# Nanobody substitutions against ThiS

The target is the thiamine biosynthesis protein ThiS from Desulfuromonas.

Target sequence: MDITVNNQSRTVTQGQTLADLINDMKLDAARIAVEYNRDILTREQLAEVSLKEGDTIEIVNFVGGG

Starting nanobody, numbered sequentially along the chain: QVKLEESGGGLVQAGGSLRLSCAASERISDDYAVAWFRQAPGAEREFVAVISWGRGSTYYADSVKGRFTISRDNAKVTVYLQMNNLKREDTAVYFCAVFHRSVFNIDDEDIVYWGQGTQVTVSS

Predicted starting complex, target first:
């Protein structure tokens, strides 16, 4: 199924959570903010959200590359 | 190009309170967010809090949760950071940043707009 992450399409597995997505992207949950369908979620909420077809996710990384 | 001006910093005793302001030079669309960051001498810049301009959704770093409150005033195009129960470890230069909600890297200077910073010093 397909979702949008920072305006880019991404194919994800049925049953996958936001926490699973963040781990697959090799991101540190402590260093990002995640907006799920226009709501900014807490770190605890990331494991509670199952991804659905057409979900829109925005991830901002607070730690620059390097 | 949007310009940001931080104010409200200063010297305060531990346990005290300050309110920082971040005023924008032009209206901010609902697709943007405003965040506060801070940087102590010799340390990396640290995330503090963020508010979405559209829904007003907020998120806080663990180190400030329960003590700091981010808010906005749409008419004044201003974001506030209310800092209560200040501690010596809160001493830093505080910066605001404005960015489109789709920005992945906060350090992208072409698309993230930073203020010049305001000094907060917490004494014992």
């Amino acid at each position: 199924m397909d979702i949008t992450v920072n305006n880019q399409s991404r194919t994800v597995t049925q049953g996958q959570t936001l926490a699973d997505l963040i781990n697959d992207m090799k991101l540190d949950a402590a260093r990002i903010a995640v907006e799920y369908n226009r709501d900014i979620l807490t770190r605890e909420q990331l494991a509670e959200v199952s991804l659905k077809e057409g979900d829109t996710i925005e991830i901002v990384n607070f730690v620059g590359g390097g | 190009q949007v310009k940001l001006e931080e104010s409200g910093g200063g010297l305060v005793q531990a346990g005290g309170s300050l309110r920082l302001s971040c005023a924008a030079s032009e209206r901010i669309s609902d697709d943007y967010a405003v965040a506060w960051f801070r940087q102590a001498p010799g340390a990396e810049r640290e995330f503090v809090a963020v508010i979405s301009w559209g829904r007003g959704s907020t998120y806080y770093a663990d180190s400030v949760k329960g003590r700091f409150t981010i808010s906005r005033d749409n008419a004044k195009v201003t974001v506030y950071l209310q800092m209560n129960n200040l501690k010596r470890e809160d001493t830093a230069v505080y910066f605001c940043a404005v960015f489109h909600r789709s920005v992945f890297n906060i350090d992208d200077e072409d698309i993230v707009y930073w203020g010049q910073g305001t000094q907060v010093t917490v004494s014992s």

All structures and binding outcomes here are computed predictions, with no experiment behind them.

## Y59N and R101Y

Would Y59N with R101Y make a stronger or weaker binder?

Result: Weaker, the prediction suggests, so the starting design remains the incumbent. Its CDR2 Tyr59 rests against target Ile40 and Thr42, while CDR3 Arg101 forms salt bridges with target Glu35 and Glu58. The candidate cannot be placed reliably. Losing that charge pairing is a plausible cause, though neither substitution is isolated.

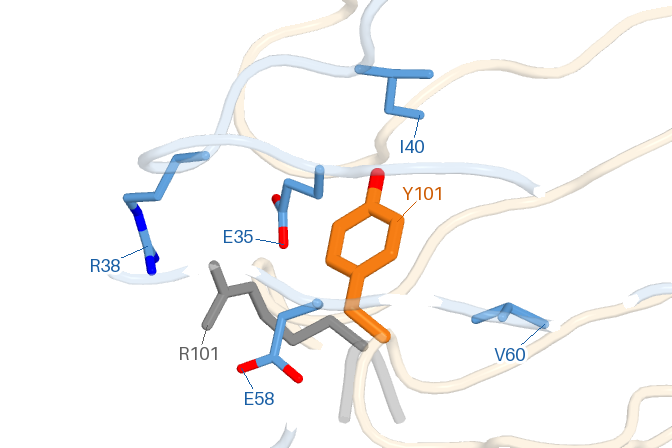
R101Y near target Glu35, Arg38 and Glu58, with the old side chain gray, the new one orange and target residues blue. Each close-up shows one of several predicted models, with close polar atoms joined by dashes; the description keeps to bonds found in a majority of the models.

## A33H

What is the binding consequence of A33H?

Result: Predicted binding is enhanced, and this candidate becomes the incumbent. Ala33 in CDR1 has no lasting contact with the target. Histidine reaches far enough to hydrogen-bond with target Glu35 and lie against Ile40, apparently filling unused space with a ring suited to both polar and nonpolar neighbours.

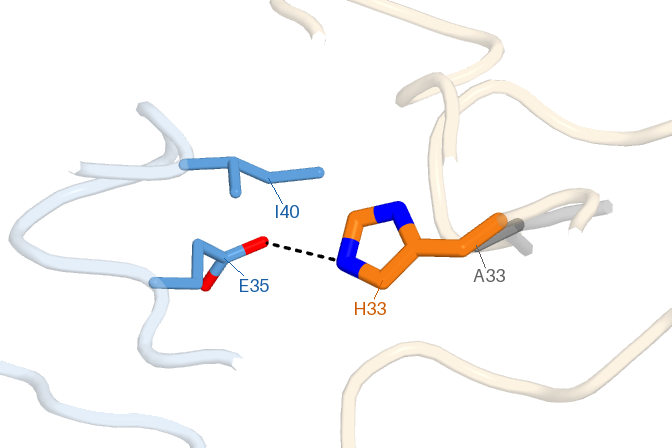
A33H with target Glu35 and Ile40.

## V103T and I106D

How do V103T and I106D affect complex formation?

Result: It is predicted to be strongly disfavoured, and the incumbent stays. In CDR3, Val103 only grazes the target, but Ile106 lies along target Val60, Asn61 and Phe62, sharing a backbone hydrogen bond with Asn61. No credible pose emerges for the candidate. Burying aspartate against this largely nonpolar strand is probably costly, although V103T may contribute.

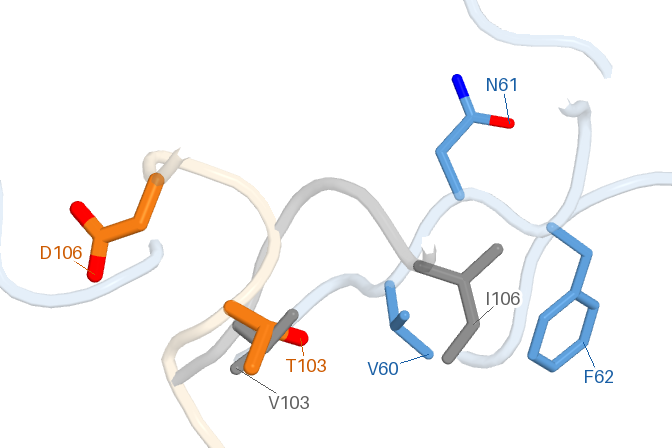
I106D and V103T overlaid on the earlier pose, beside target Val60, Asn61 and Phe62.

## D107E

What happens to binding with D107E?

Result: It likely stays put, and so does the incumbent. CDR3 Asp107 touches target Gly64 and hydrogen-bonds to the backbone of Gly65. The longer glutamate merely brushes Val63 and Gly64, suggesting that the bond to this glycine-rich tail is worth little.

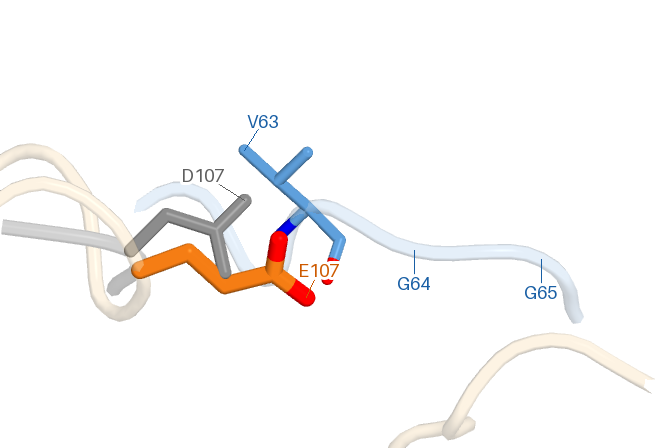
D107E with target Val63, Gly64 and Gly65.

## Y59D and F104R

Would Y59D with F104R bind more strongly or more weakly?

Result: More strongly, by prediction, and both substitutions enter the incumbent. Phe104 in CDR3 sits against target Asn6, Leu27 and Ile59. Arginine gives up the latter two contacts but hydrogen-bonds to Asn6 and forms a salt bridge with Glu58, retaining the backbone bond to Asn61. Binder residue 59 shifts from target Ile40 to Leu41 and keeps Thr42.

The added charge pairing may outweigh the lost contacts, which include binder Ser102 with target Asn6 and binder Ile106 with target Val60. Neither substitution can be credited alone.

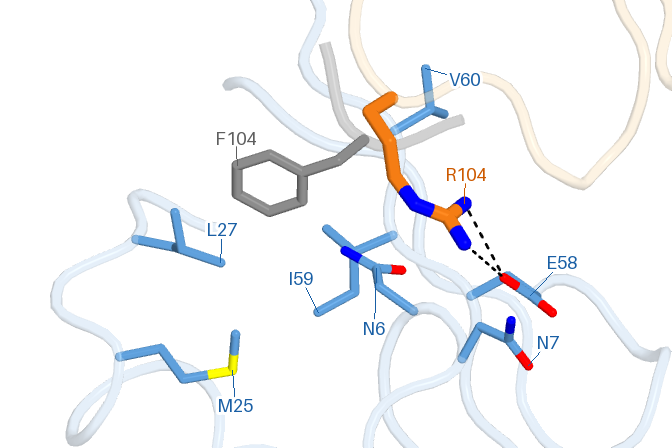
F104R with target Asn6, Leu27, Glu58 and Ile59.

## R55D

What does R55D mean for binding?

Result: Predicted binding is reduced, so the incumbent holds. Arg55 in CDR2 leans on target Arg38 and forms a salt bridge with Asp39. Aspartate loses both contacts and puts a negative charge near Asp39. A new hydrogen bond from binder Ser57 to Asp39 apparently cannot offset that switch from attraction to repulsion.

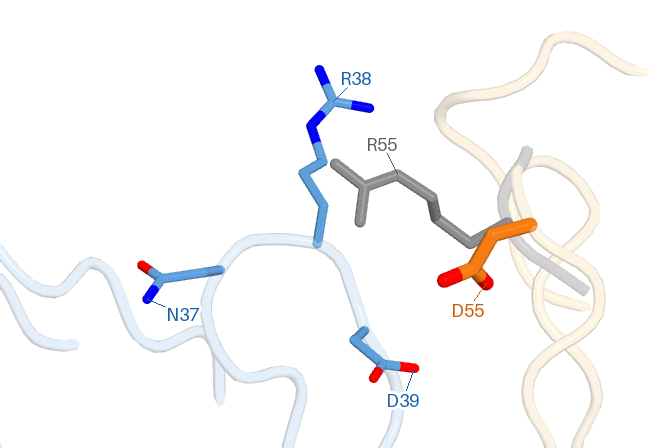
R55D with target Asn37, Arg38 and Asp39.

## N105I and D107F

How does complex formation respond to N105I with D107F?

Result: It is predicted to be unaffected, and neither substitution is kept. In CDR3, Ile105 skims the target just as asparagine does. Phe107 adds contacts with target Phe62, Gly64 and Gly65, and binder Arg45 also meets Gly65, but binder Arg104 loses its hydrogen bond to target Asn6. These changes may cancel, or the tail may be too flexible to reward packing.

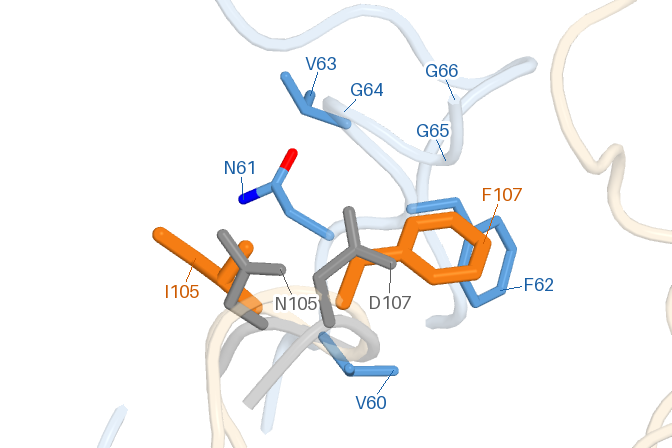
N105I and D107F along target Val60 through Gly66.

## D30N

Where does binding go with D30N?

Result: It likely stays level, leaving the incumbent in place. Aspartate and asparagine at this CDR1 position both make only glancing contact with target Arg38, so the negative charge seems dispensable.

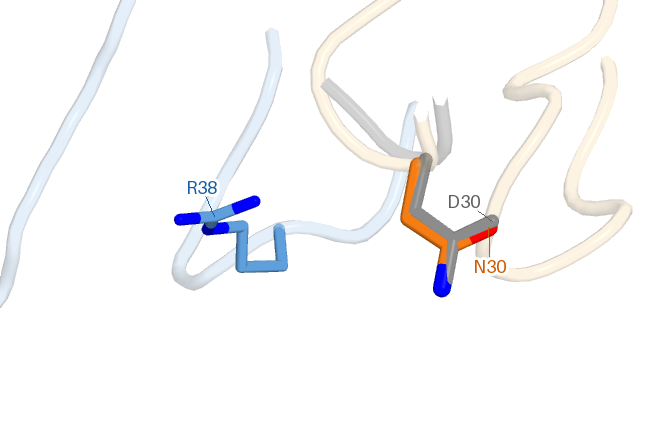
D30N with target Arg38.

## N105Y

Is N105Y a stronger or weaker candidate?

Result: Neither; predicted binding is equivalent, and the incumbent stays. Tyrosine settles against target Asn61, which Asn105 only brushes, while binder Arg101 loses its packing against target Glu58. Extra bulk at this peripheral position seems tolerated without being useful.

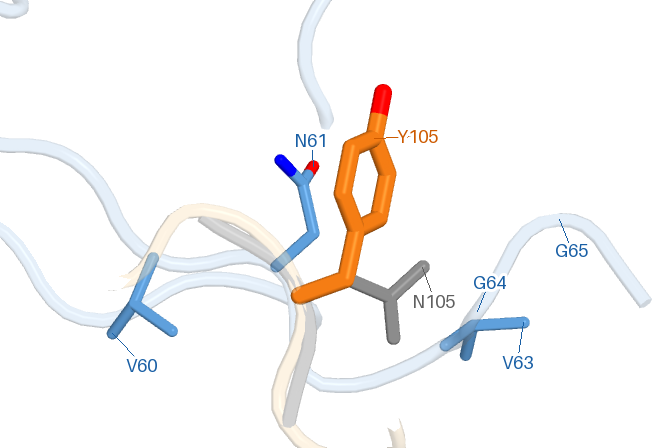
N105Y with target Val60, Asn61 and Val63.

## D31E and S57F

What is the effect of D31E with S57F on binding?

Result: Predicted binding is greatly reduced, and the incumbent holds. Glu31 in CDR1 preserves the salt bridge that aspartate makes with target Arg38. In CDR2, Phe57 still touches target Asp39 and Ile40 but lacks serine's hydrogen bond to the Ile40 backbone. Replacing a small hydroxyl-bearing side chain with a bulky ring is the likelier problem, though the pairing leaves this uncertain.

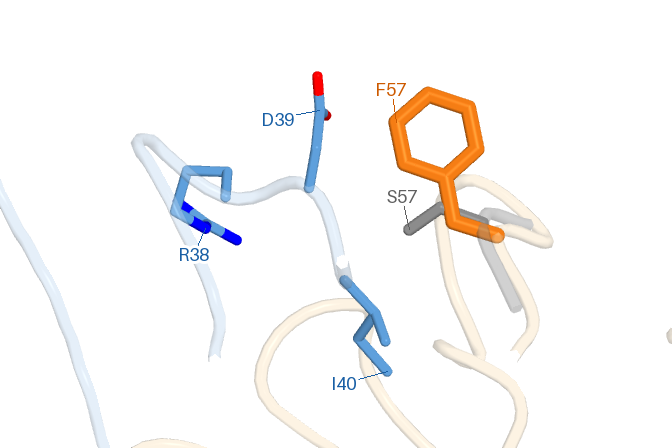
S57F with target Arg38, Asp39 and Ile40.

## D107T

How does D107T affect complex formation?

Result: No real change is predicted, and the incumbent stays. Its Asp107 only grazes target Val63, and threonine is similarly loose against Gly64. Neither appears to contribute much.

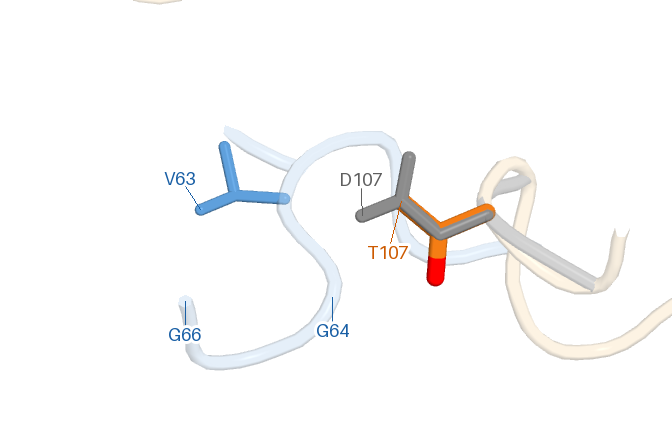
D107T with target Val63, Gly64 and Gly66.

## S57R and I106L

What happens to binding with S57R and I106L?

Result: It likely falls sharply, so neither substitution is kept. Arg57 gains a salt bridge with target Asp39 but forfeits serine's hydrogen bond to the Ile40 backbone. Leu106 retains isoleucine's contacts with target Asn61 and Phe62 and adds Val60. Elsewhere, binder Arg104 loses its hydrogen bond to target Asn6, and binder Arg101 its packing on Glu58. Position 57 may again need a small hydroxyl-bearing side chain, but leucine's different shape could also matter.

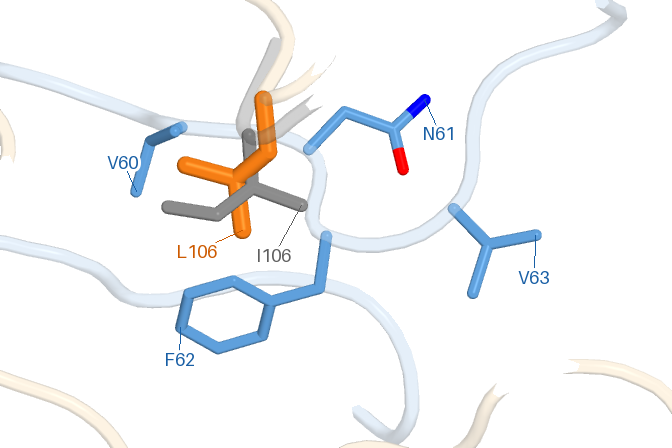
I106L with target Val60, Asn61 and Phe62.

## F99V and R101E

Would F99V with R101E strengthen or weaken binding?

Result: The prediction is far weaker binding, and the incumbent remains. In CDR3, Phe99 covers target Val60, and Arg101 pairs with target Glu35 and Glu58. The candidate has no dependable pose. Glutamate would face two like charges, and the smaller valine might leave Val60 uncovered, so either substitution could hurt.

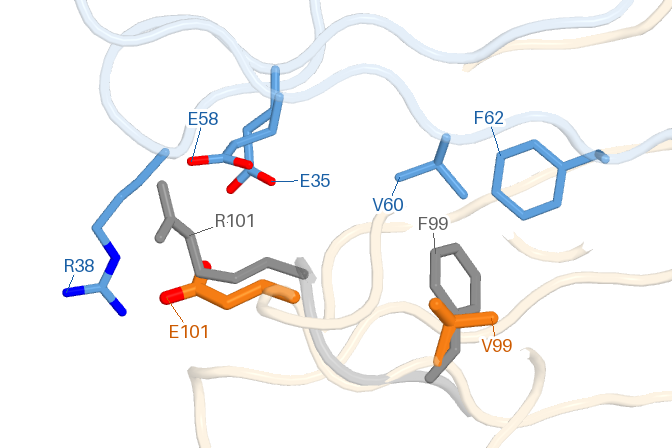
R101E and F99V with target Glu35, Arg38, Glu58 and Val60.

## D59I

What follows for binding from D59I?

Result: Predicted binding is reduced, and the incumbent keeps Asp59. Aspartate contacts target Leu41 and Thr42, whereas isoleucine contacts target Ala33, Ile40 and Thr42. Binder Ser57 also loses touch with target Asp39. The added nonpolar packing brings no benefit, and the contacts do not clearly explain the decline.

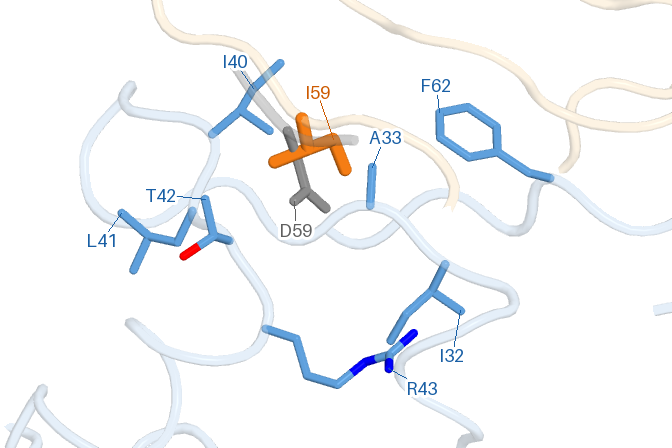
D59I with target Ala33, Ile40, Leu41 and Thr42.

## N105P

What does N105P do to complex formation?

Result: It is predicted to be heavily disfavoured, so the incumbent stays. Asn105 has only slight target contact, yet with proline no reliable pose is found. Since isoleucine and tyrosine are tolerated, the backbone is the likely issue. Proline restricts its shape and lacks an amide hydrogen, which could disturb the bonds that binder residues 104 and 106 make with target Asn61.

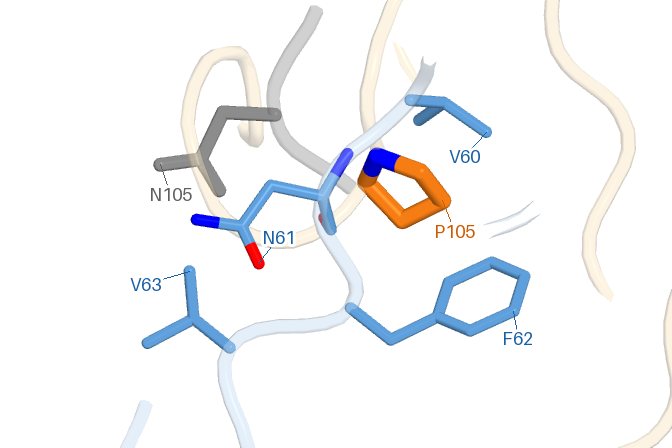
N105P overlaid on the earlier pose, beside target Val60 through Val63.

## H33R

How does binding move with H33R?

Result: It likely holds steady, and the incumbent keeps His33. Arginine turns the hydrogen bond with target Glu35 into a salt bridge and still touches Ile40. However, binder Phe99 and Arg101 lose their packing on target Val60 and Glu58, respectively, perhaps cancelling the gain.

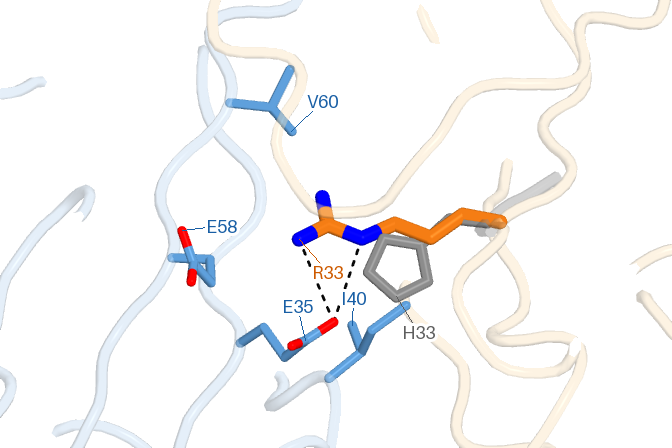
H33R with target Glu35, Ile40, Glu58 and Val60.

## I111L

Would I111L give a stronger or weaker candidate?

Result: Stronger, according to the prediction, and it becomes the incumbent. Neither side chain at this CDR3 position makes sustained target contact. Binder His33 gains packing against target Glu35, while binder Ser52 loses contact with target Ile40. An indirect effect on loop shape is possible, but the contacts leave the improvement unexplained.

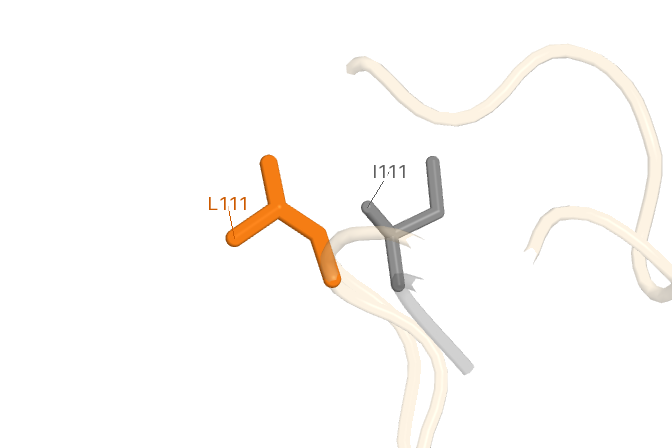
I111L, with no target residue near enough to draw.

## S57T

What is the consequence of S57T for binding?

Result: Predicted binding is essentially unaltered, and the incumbent keeps Ser57. Threonine preserves the hydrogen bond to the target's Ile40 backbone and adds contact with Asp39. This fits a preference for a small side chain with a hydroxyl.

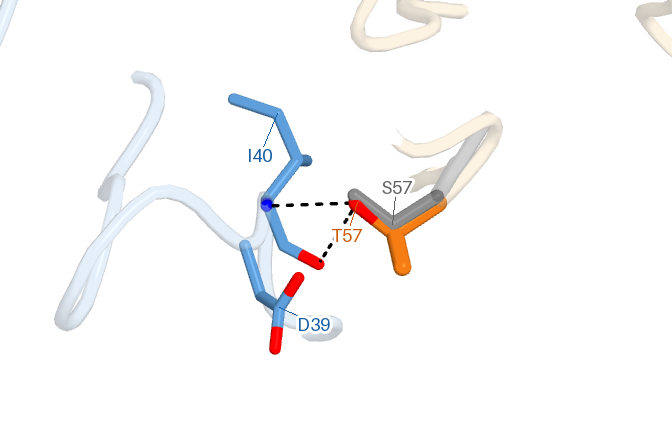
S57T with target Asp39 and Ile40.

## R101Q

How does complex formation fare with R101Q?

Result: It is predicted to be strongly disfavoured, and the incumbent stands. Glutamine still touches target Glu35 but loses arginine's salt bridges with Glu35 and Glu58. Removing the like charge beside target Arg38 does not compensate. This lone substitution points to arginine's charge and reach as central to the interface.

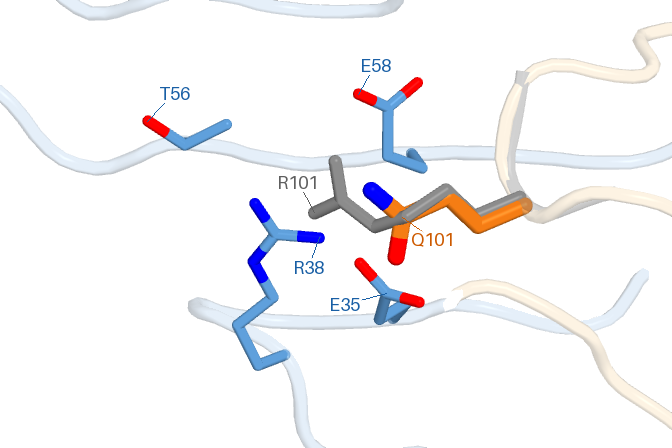
R101Q with target Glu35, Arg38 and Glu58.

## Which design is best overall?

The final incumbent carries A33H, Y59D, F104R and I111L. It is predicted to bind far better than the starting design, with moderate confidence in the modelled interface.

Final sequence: QVKLEESGGGLVQAGGSLRLSCAASERISDDYHVAWFRQAPGAEREFVAVISWGRGSTDYADSVKGRFTISRDNAKVTVYLQMNNLKREDTAVYFCAVFHRSVRNIDDEDLVYWGQGTQVTVSS

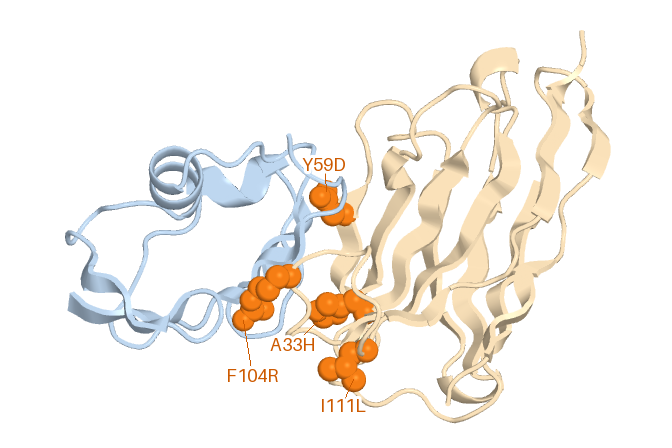
The final complex, with the target pale blue, the binder pale orange and side chains that differ from the start as orange spheres.

## What does this target want from a binder?

The predictions favour positive charge facing target Glu35 and Glu58, supplied above all by binder Arg101, with Arg104 also reaching Glu58. Histidine or arginine at binder position 33 engages both target Glu35 and Ile40. Along the adjoining target stretch, binder Asp31 pairs with Arg38, binder Arg55 pairs with Asp39, and serine or threonine at binder position 57 bonds to the Ile40 backbone. At binder position 59, aspartate is preferred to isoleucine.

Target Val60 and Phe62 are met by nonpolar side chains: binder Phe99, Ile106 and the framework's Phe37 and Phe47. Between them, target Asn61 takes backbone hydrogen bonds from binder residues 104 and 106. Binder Leu111 is favoured without direct contact, while positions 30, 105 and 107 offer little gain.

The predictions argue against removing the positive charge at binder position 101, placing an acid at 55 or putting proline at 105. Bulk at 57 and an acid at 106 also look risky, although both appear only in paired substitutions.